An antibody Fv against a Giardia intestinalis nitroreductase family protein

Target sequence: MPPICDAILRRRAIKQYTKESVSIEAIEYLRKVAVAIPTGHNTRHTEFAFVTNPRIIKTISQAKGEKAEYMQHAKLLIVVMGIQNDGVTSIATDMSIAAAMIQLACSDFGLACSWEQFYGRKNVYGEDSERIVLDVLRLLNSPNRRVLCALAIGYPAVQMPPADMHENGRIYMIE

Starting Fv: VH: QVQLQESGAELVRPGASVKLSCKASGYSSTLRNINWVKQRPGQGLEWIGNIDARKDEVNYNQKFKDKATLTVDKSSNTAYIQLSSPTSEDSAVYYCTRLAIIDSYWGQGTTLTVSA VL: DIQLTQSPALMSASPGEKVTMTCSASSSPTLLYWYQQKPRSSPKPWIYLISRLASGVPARFSGSGSGTSYSLTISSMEAEDAATYYCQQNSSGPYTFGGGTKLELK

Backbone model:
């Protein structure tokens, strides 16, 4: 199987991590990947916060709520963000492409990566989840900053079966 | 813009059950994480418990589990604390508060006096 | 349960003095808050998430700390700062408050 196709088909949202820290080498390559991902019209409005401090990770997890509790055990969060300004026509699309490519890049290092959504979300108290994460990260200095997600990253503590590849009528061939 | 409006001061005799109210207005269509806090004259703040109407969850400080009963009326968007068998130890200001991660809101407090 | 111990229980400061009060936790809280309370008033949110000032709080206030040790600092005391300050955590139930630090104008 081609290596990229194999990575896509094997990737699962594993939310259980070992106690091992993400290697410095892996973090360095993920930083290169993050800034190299193209944006629409080459705006470079996407931004990435790499969080390794366990206390900050735990704060983000607890502030998001119960279903995000697993994040406190991640060894790295990559918070995918973007600045909404003139020339940016589809900020959520650009951020989503960046997040998805980073998830695949984690496979090169044997890392599990799970997506926790923040975009347009409210926490259990009705507070804006994007504002909370930005406050925790001390990144409220731009009113136009948006947060797509936090990618919770660590070495997998469990295995999951490959993805279901049933088409379920979702593919249309137009000839 | 969340506002918490508490009921007025109460004077009760020992043993006469009392029920204090906290009406929420503003953004919420349901009562979420409403907390009750006790403060005796000249003393600090004690957390009594919380109630979350969306999750149907009530949690109590063990000190108060046999004293206080927390309830909500979703139709009136009102939370209640009922104090059983009040004694002079229960004379205090009772605050309702919506504790959150960034924005917290406090009611004005209800003074309860349990007279001998 | 995380227990919060504030010290000192009572302190005085003259106008212009730097004020520091502490909040010690029995184990590390993630979410730590400070409230200001004046007589006959409800507590007011003052500092949230360890170091963030609530709306309307003067810039002379700051919060800091990590692990089990936290502090509230006033860089230059003003008369209006005389109040009782409480720390509070809600990262692990039950929620708990410190015993308070009463700050008086000397």
């Amino acid at each position: 199987m081609p290596p990229i196709c194999d990575a896509i088909l094997r990737r699962r949202a594993i939310k259980q991590y070992t106690k091992e820290s993400v290697s410095i080498e892996a973090i360095e390559y993920l930083r290169k990947v993050a800034v190299a991902i193209p944006t629409g019209h080459n705006t470079r409005h996407t931004e990435f916060a790499f969080v390794t401090n366990p206390r900050i990770i735990k704060t983000i997890s607890q502030a998001k709520g119960e279903k995000a509790e697993y994040m406190q055990h991640a060894k790295l969060l990559i918070v995918v963000m973007g600045i909404q300004n003139d020339g940016v026509t589809s900020i959520a699309t650009d951020m989503s492409i960046a997040a998805a490519m980073i998830q695949l890049a984690c496979s090169d290092f044997g890392l599990a990566c799970s997506w926790e959504q923040f975009y347009g979300r409210k926490n259990v108290y009705g507070e804006d989840s994007e504002r909370i994460v930005l406050d925790v990260l001390r990144l409220l200095n731009s009113p136009n900053r948006r947060v797509l997600c936090a990618l919770a990253i660590g070495y997998p503590a469990v295995q999951m079966p490959p993805a279901d590849m049933h088409e379920n009528g979702r593919i249309y061939m137009i000839e | 813009q969340v506002q918490l409006q508490e009921s007025g001061a109460e004077l009760v005799r020992p043993g006469a059950s009392v029920k204090l109210s906290c009406k929420a207005s503003g953004y919420s269509s349901t009562l979420r994480n409403i907390n009750w806090v006790k403060q005796r004259p000249g003393q600090g703040l004690e957390w009594i418990g919380n109630i979350d109407a969306r999750k149907d969850e009530v949690n109590y400080n063990q000190k108060f589990k046999d004293k206080a009963t927390l309830t909500v009326d979703k139709s009136s968007n009102t939370a209640y604390i009922q104090l059983s068998s009040p004694t002079s130890e229960d004379s205090a200001v009772y605050y309702c508060t919506r504790l959150a991660i960034i924005d917290s809101y406090w009611g004005q407090g209800t003074t309860l006096t349990v007279s001998a | 349960d995380i227990q919060l111990t504030q010290s000192p229980a009572l302190m005085s400061a003259s106008p212009g003095e730097k004020v520091t009060m502490t909040c010690s936790a029995s184990s590390s809280p993630t979410l730590l808050y400070w409230y200001q309370q004046k007589p006959r008033s409800s507590p007011k949110p003052w500092i949230y998430l360890i170091s963030r000032l609530a709306s309307g709080v003067p810039a002379r206030f700051s919060g800091s700390g990590s692990g089990t040790s936290y502090s509230l600092t006033i860089s230059s005391m003003e008369a209006e700062d005389a109040a009782t300050y409480y720390c509070q955590q809600n990262s692990s139930g039950p929620y708990t408050f410190g015993g308070g630090t009463k700050l008086e104008l000397k």

The heavy chain (HC) and light chain (LC) are numbered sequentially, and residues without either label belong to the target. HC sits against the loop carrying Y125 and E127 and reaches helical residues A63, R131, I132 and D135. LC meets the helix spanning R55 to Q62, plus D135 and R138. All structures are computed, and each effect on binding reflects a prediction model's assessment of the interface rather than a measurement. Each design modifies the template, meaning the best design so far.

The first design is HC A100S, in CDR-H3, where alanine rests against Y125 and E127. In this binder, the substitution is predicted to impair binding. No reliable pose emerges, but a hydroxyl may be costly to bury beside the tyrosine ring.

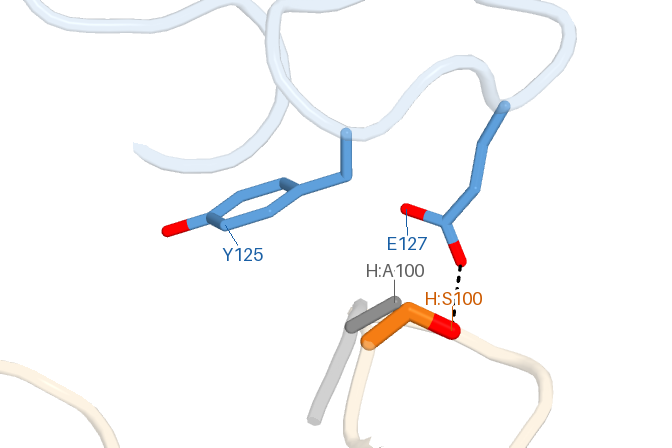
HC A100S near Y125 and E127, with the old side chain gray, the new one orange and target residues blue. Only one of the repeated predictions is pictured each time, with dashes for its possible hydrogen bonds; the description keeps to bonds found in a majority of the models.

Next is HC I101A + LC T30S. The isoleucine contacts A63, Y125 and I132, with a backbone hydrogen bond to E127, while the CDR-L1 threonine contacts K58, T59 and Q62. This binder is predicted to underperform the template, and its placement is uncertain. Both substitutions remove packing surface, so either could be responsible.

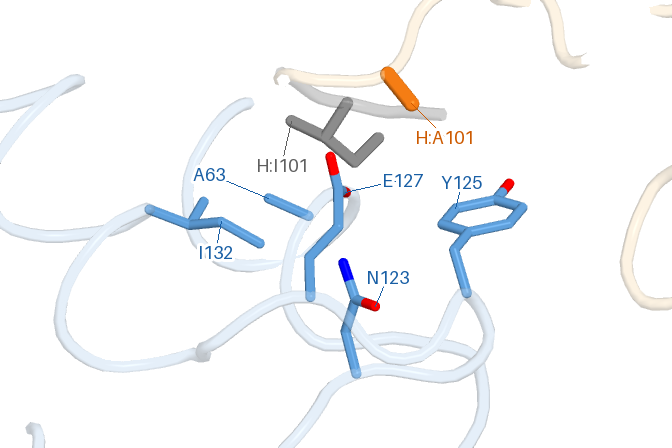
HC I101A laid onto the earlier pose, with A63, Y125, E127 and I132.

HC D103Y replaces a CDR-H3 aspartate that salt-bridges R131 and hydrogen-bonds through its backbone to the like-charged E127. Swapped into the template, it weakens predicted binding. The pose is unresolved, though losing the salt bridge or adding bulk may outweigh any relief of repulsion.

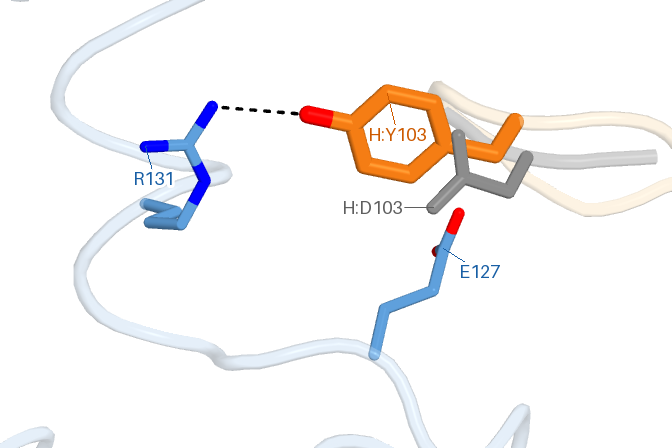
HC D103Y beside E127 and R131.

HC R32H changes a CDR-H1 arginine that only grazes V124, Y125 and G126. Introduced here, it lowers predicted binding. The model cannot place the variant with confidence, and such faint original contacts offer little explanation.

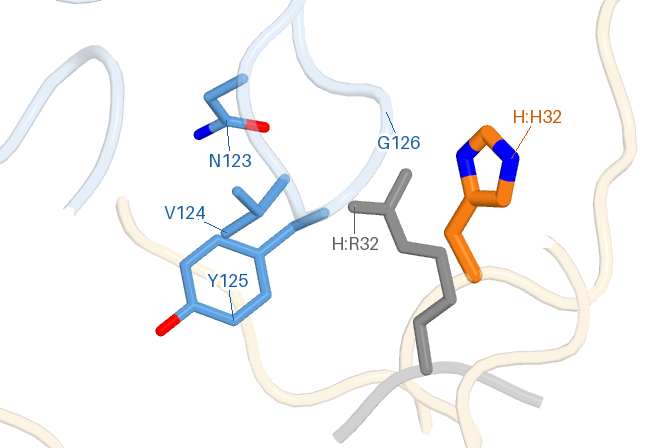
HC R32H beside the loop from N123 to G126.

LC P29Y replaces a CDR-L1 proline that just brushes R55. The resulting binder is expected to fall short of the template. There is no dependable pose, but proline may help hold this loop in shape.

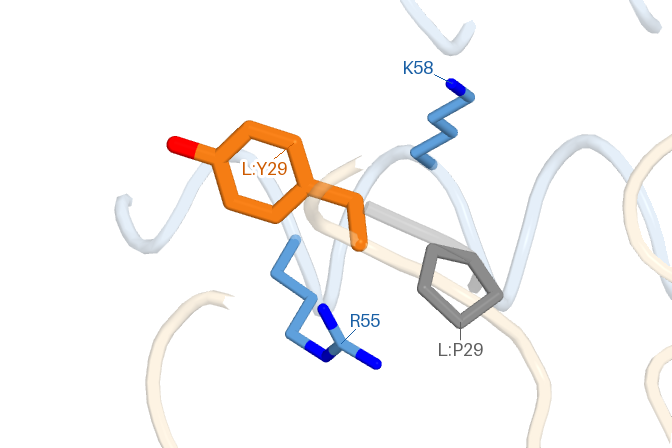
LC P29Y laid onto the earlier pose, near R55 and K58.

HC D52F alters a CDR-H2 aspartate with no lasting target contact. Placed in the template, it boosts predicted binding. The phenylalanine packs against V124 and Y125, and HC R32 now settles against Y125 too. An aromatic ring probably covers this nonpolar patch better than a carboxylate, which prefers water. This design becomes the template.

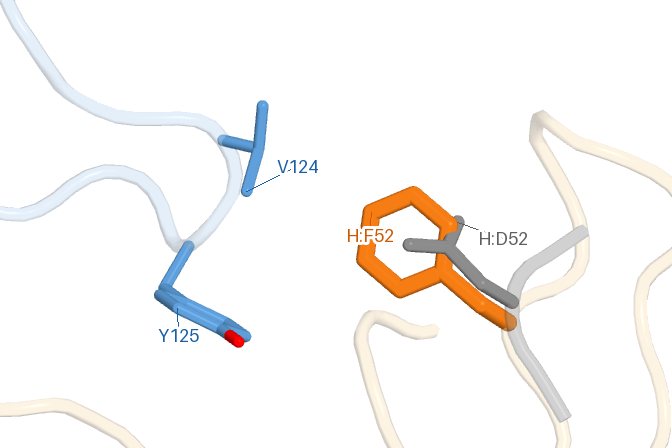
HC D52F beside V124 and Y125.

HC I101W + LC S51A changes the isoleucine lying among A63, Y125 and I132, and a CDR-L2 serine that hydrogen-bonds to R138. Together they are predicted to impair binding severely, and no trustworthy pose results. Tryptophan may be too large and alanine cannot keep the hydrogen bond, but the effects cannot be separated.

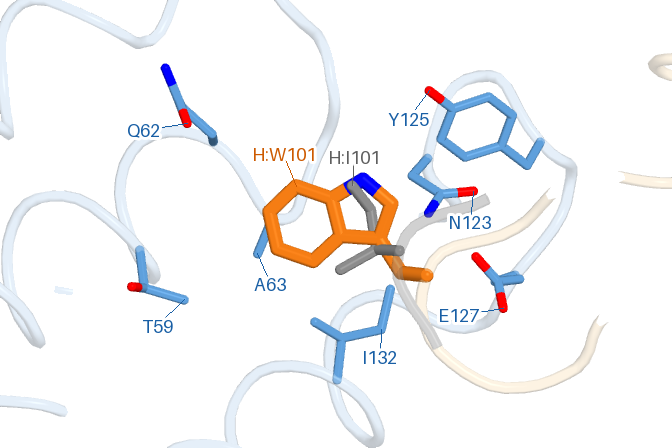
HC I101W among Q62, A63, Y125, E127 and I132.

In HC R32F + LC S28I, the arginine now lies against Y125 and G126, whereas the CDR-L1 serine has no stable contact. This binder is predicted to trail the template by a wide margin. Its pose is uncertain, and the original contacts do not reveal which substitution matters.

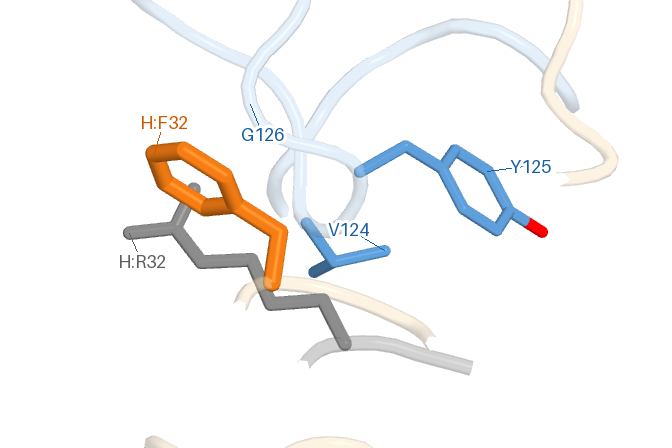
HC R32F beside V124, Y125 and G126.

LC S51D + LC N90M changes the serine bonded to R138 and a CDR-L3 asparagine with no consistent contact. Swapped into the template, the pair strengthens predicted binding. LC D51 forms a salt bridge with R138 and LC M90 packs on Y125, while LC T30 loses packing against Q62 and LC R52 against R138. Charge pairing and added nonpolar contact could both contribute. The new template keeps both substitutions.

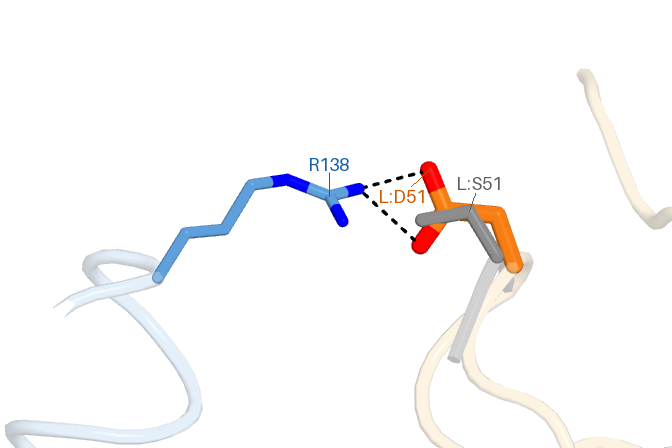
LC S51D beside R138.

HC R32H returns, now replacing an arginine that rests on Y125 and G126. In this binder, it improves predicted binding. Histidine touches the same two residues, so the contacts do not explain the gain. Since this substitution fared worse in the starting design, its value apparently depends on the intervening changes. It joins the template.

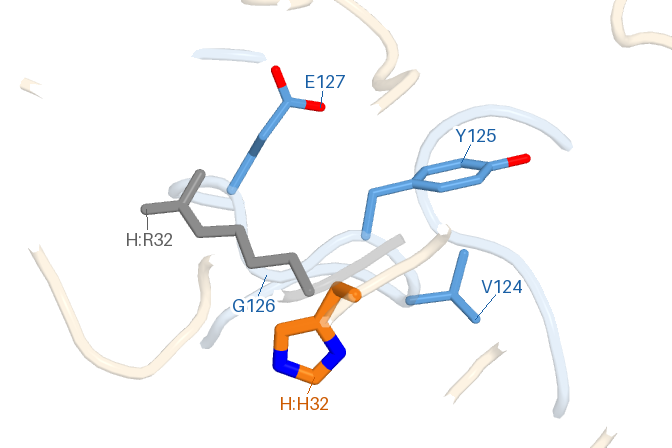
HC R32H beside the loop from V124 to E127.

HC I101L swaps the isoleucine touching A63, Y125 and I132 for its isomer. This binder is predicted to perform far below the template. Leucine keeps Y125, I132 and the backbone bond to E127 but loses A63. LC T30 also loses a hydrogen bond to Q62, while LC R52 gains packing on V136 and R138. The site seems to require isoleucine's particular branching, consistent with the losses in the alanine and tryptophan designs.

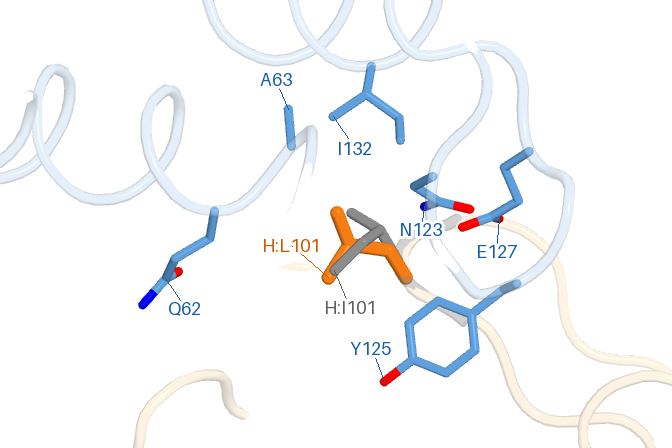
HC I101L among Q62, A63, Y125, E127 and I132.

LC L31F enlarges a CDR-L1 leucine that leans on Q62. Put into the template, it reduces predicted binding. Phenylalanine reaches A63 as well as Q62, and LC R52 gains packing on V136 and R138. However, LC T30 trades its K58 contact and Q62 hydrogen bond for simple packing on Q62. The ring may displace its neighbor from a better arrangement.

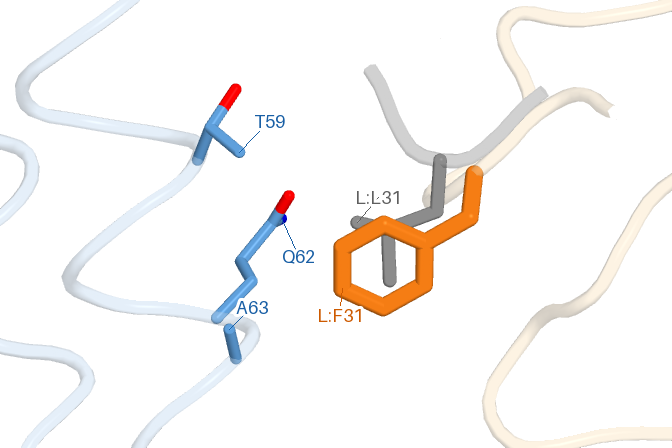
LC L31F beside T59, Q62 and A63.

HC N33I replaces a CDR-H1 asparagine that touches Y125. Introduced here, it has essentially no predicted effect on binding. Isoleucine also touches Y125, but HC F52 loses its contact with that residue, so one nonpolar contact may simply offset another. The template keeps asparagine.

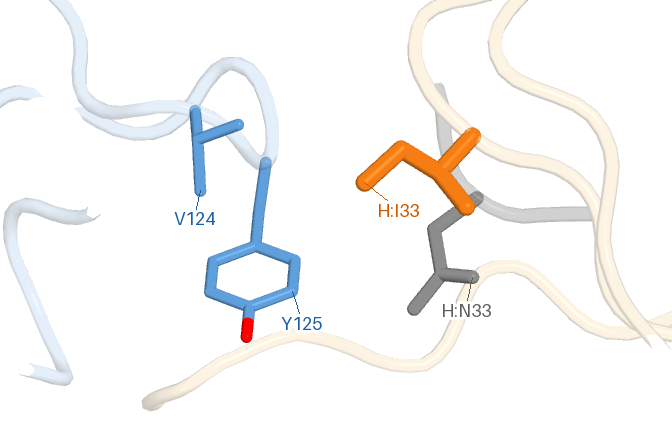
HC N33I beside V124 and Y125.

HC H32M replaces the histidine lying against Y125 and G126. This binder roughly matches the template in predicted binding. Methionine makes no persistent contact, while LC S28 gains a hydrogen bond to R55. Either that bond compensates or direct contact from HC position 32 matters little. Histidine stays.

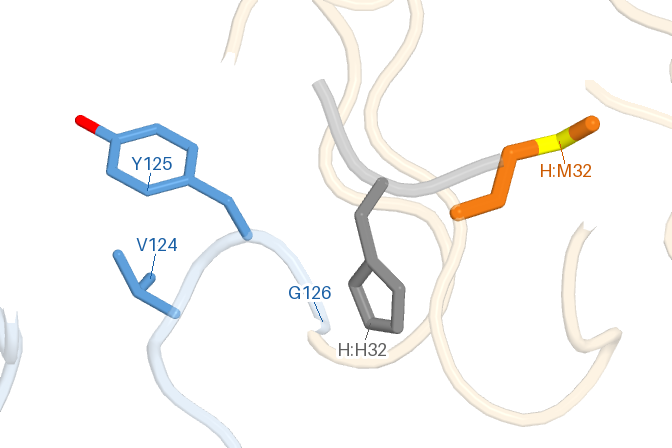
HC H32M beside V124, Y125 and G126.

LC M90Q changes the methionine packed on Y125 to a polar residue of similar length. Swapped into the template, it impairs predicted binding. Like the original asparagine, glutamine holds no steady contact. This suggests that the ring favors a nonpolar partner here and that methionine contributed to the earlier paired gain.

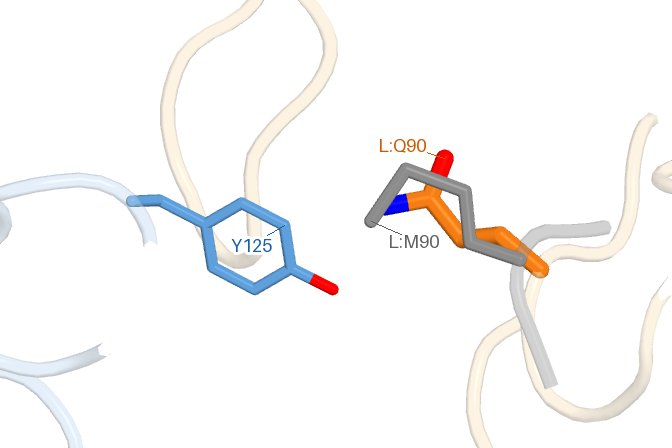
LC M90Q near Y125.

The best design is HC R32H + HC D52F + LC S51D + LC N90M. Its predicted binding is far better than that of the starting Fv, with moderate confidence in the modelled interface.

Final Fv: VH: QVQLQESGAELVRPGASVKLSCKASGYSSTLHNINWVKQRPGQGLEWIGNIFARKDEVNYNQKFKDKATLTVDKSSNTAYIQLSSPTSEDSAVYYCTRLAIIDSYWGQGTTLTVSA VL: DIQLTQSPALMSASPGEKVTMTCSASSSPTLLYWYQQKPRSSPKPWIYLIDRLASGVPARFSGSGSGTSYSLTISSMEAEDAATYYCQQMSSGPYTFGGGTKLELK

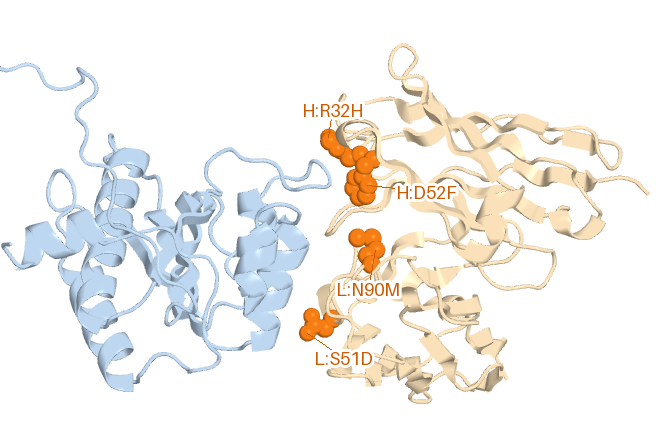
The final complex, with the target pale blue, the binder pale orange and substituted side chains as orange spheres.

The predictions favor surrounding Y125, with an aromatic ring at HC 52, methionine at LC 90 and a small nonpolar residue at HC 100, while HC R98 hydrogen-bonds to its backbone. They favor isoleucine at HC 101, bridging A63, Y125 and I132, within a CDR-H3 stretch whose backbone bonds to E127. HC 33 accepts asparagine or isoleucine, and HC 32 accepts histidine or methionine once the other substitutions are present.

Around this core, the favored design pairs opposite charges: LC D51 with R138, LC R52 with D135 and HC K55 with E66, although none of these pairs is tested alone. LC Y48 hydrogen-bonds to D135, and LC T30 and LC L31 fit against Q62. The predictions argue against polar replacements at HC 100 or LC 90, reshaping HC 101 even to leucine, and aromatic bulk at HC 103, LC 29 or LC 31.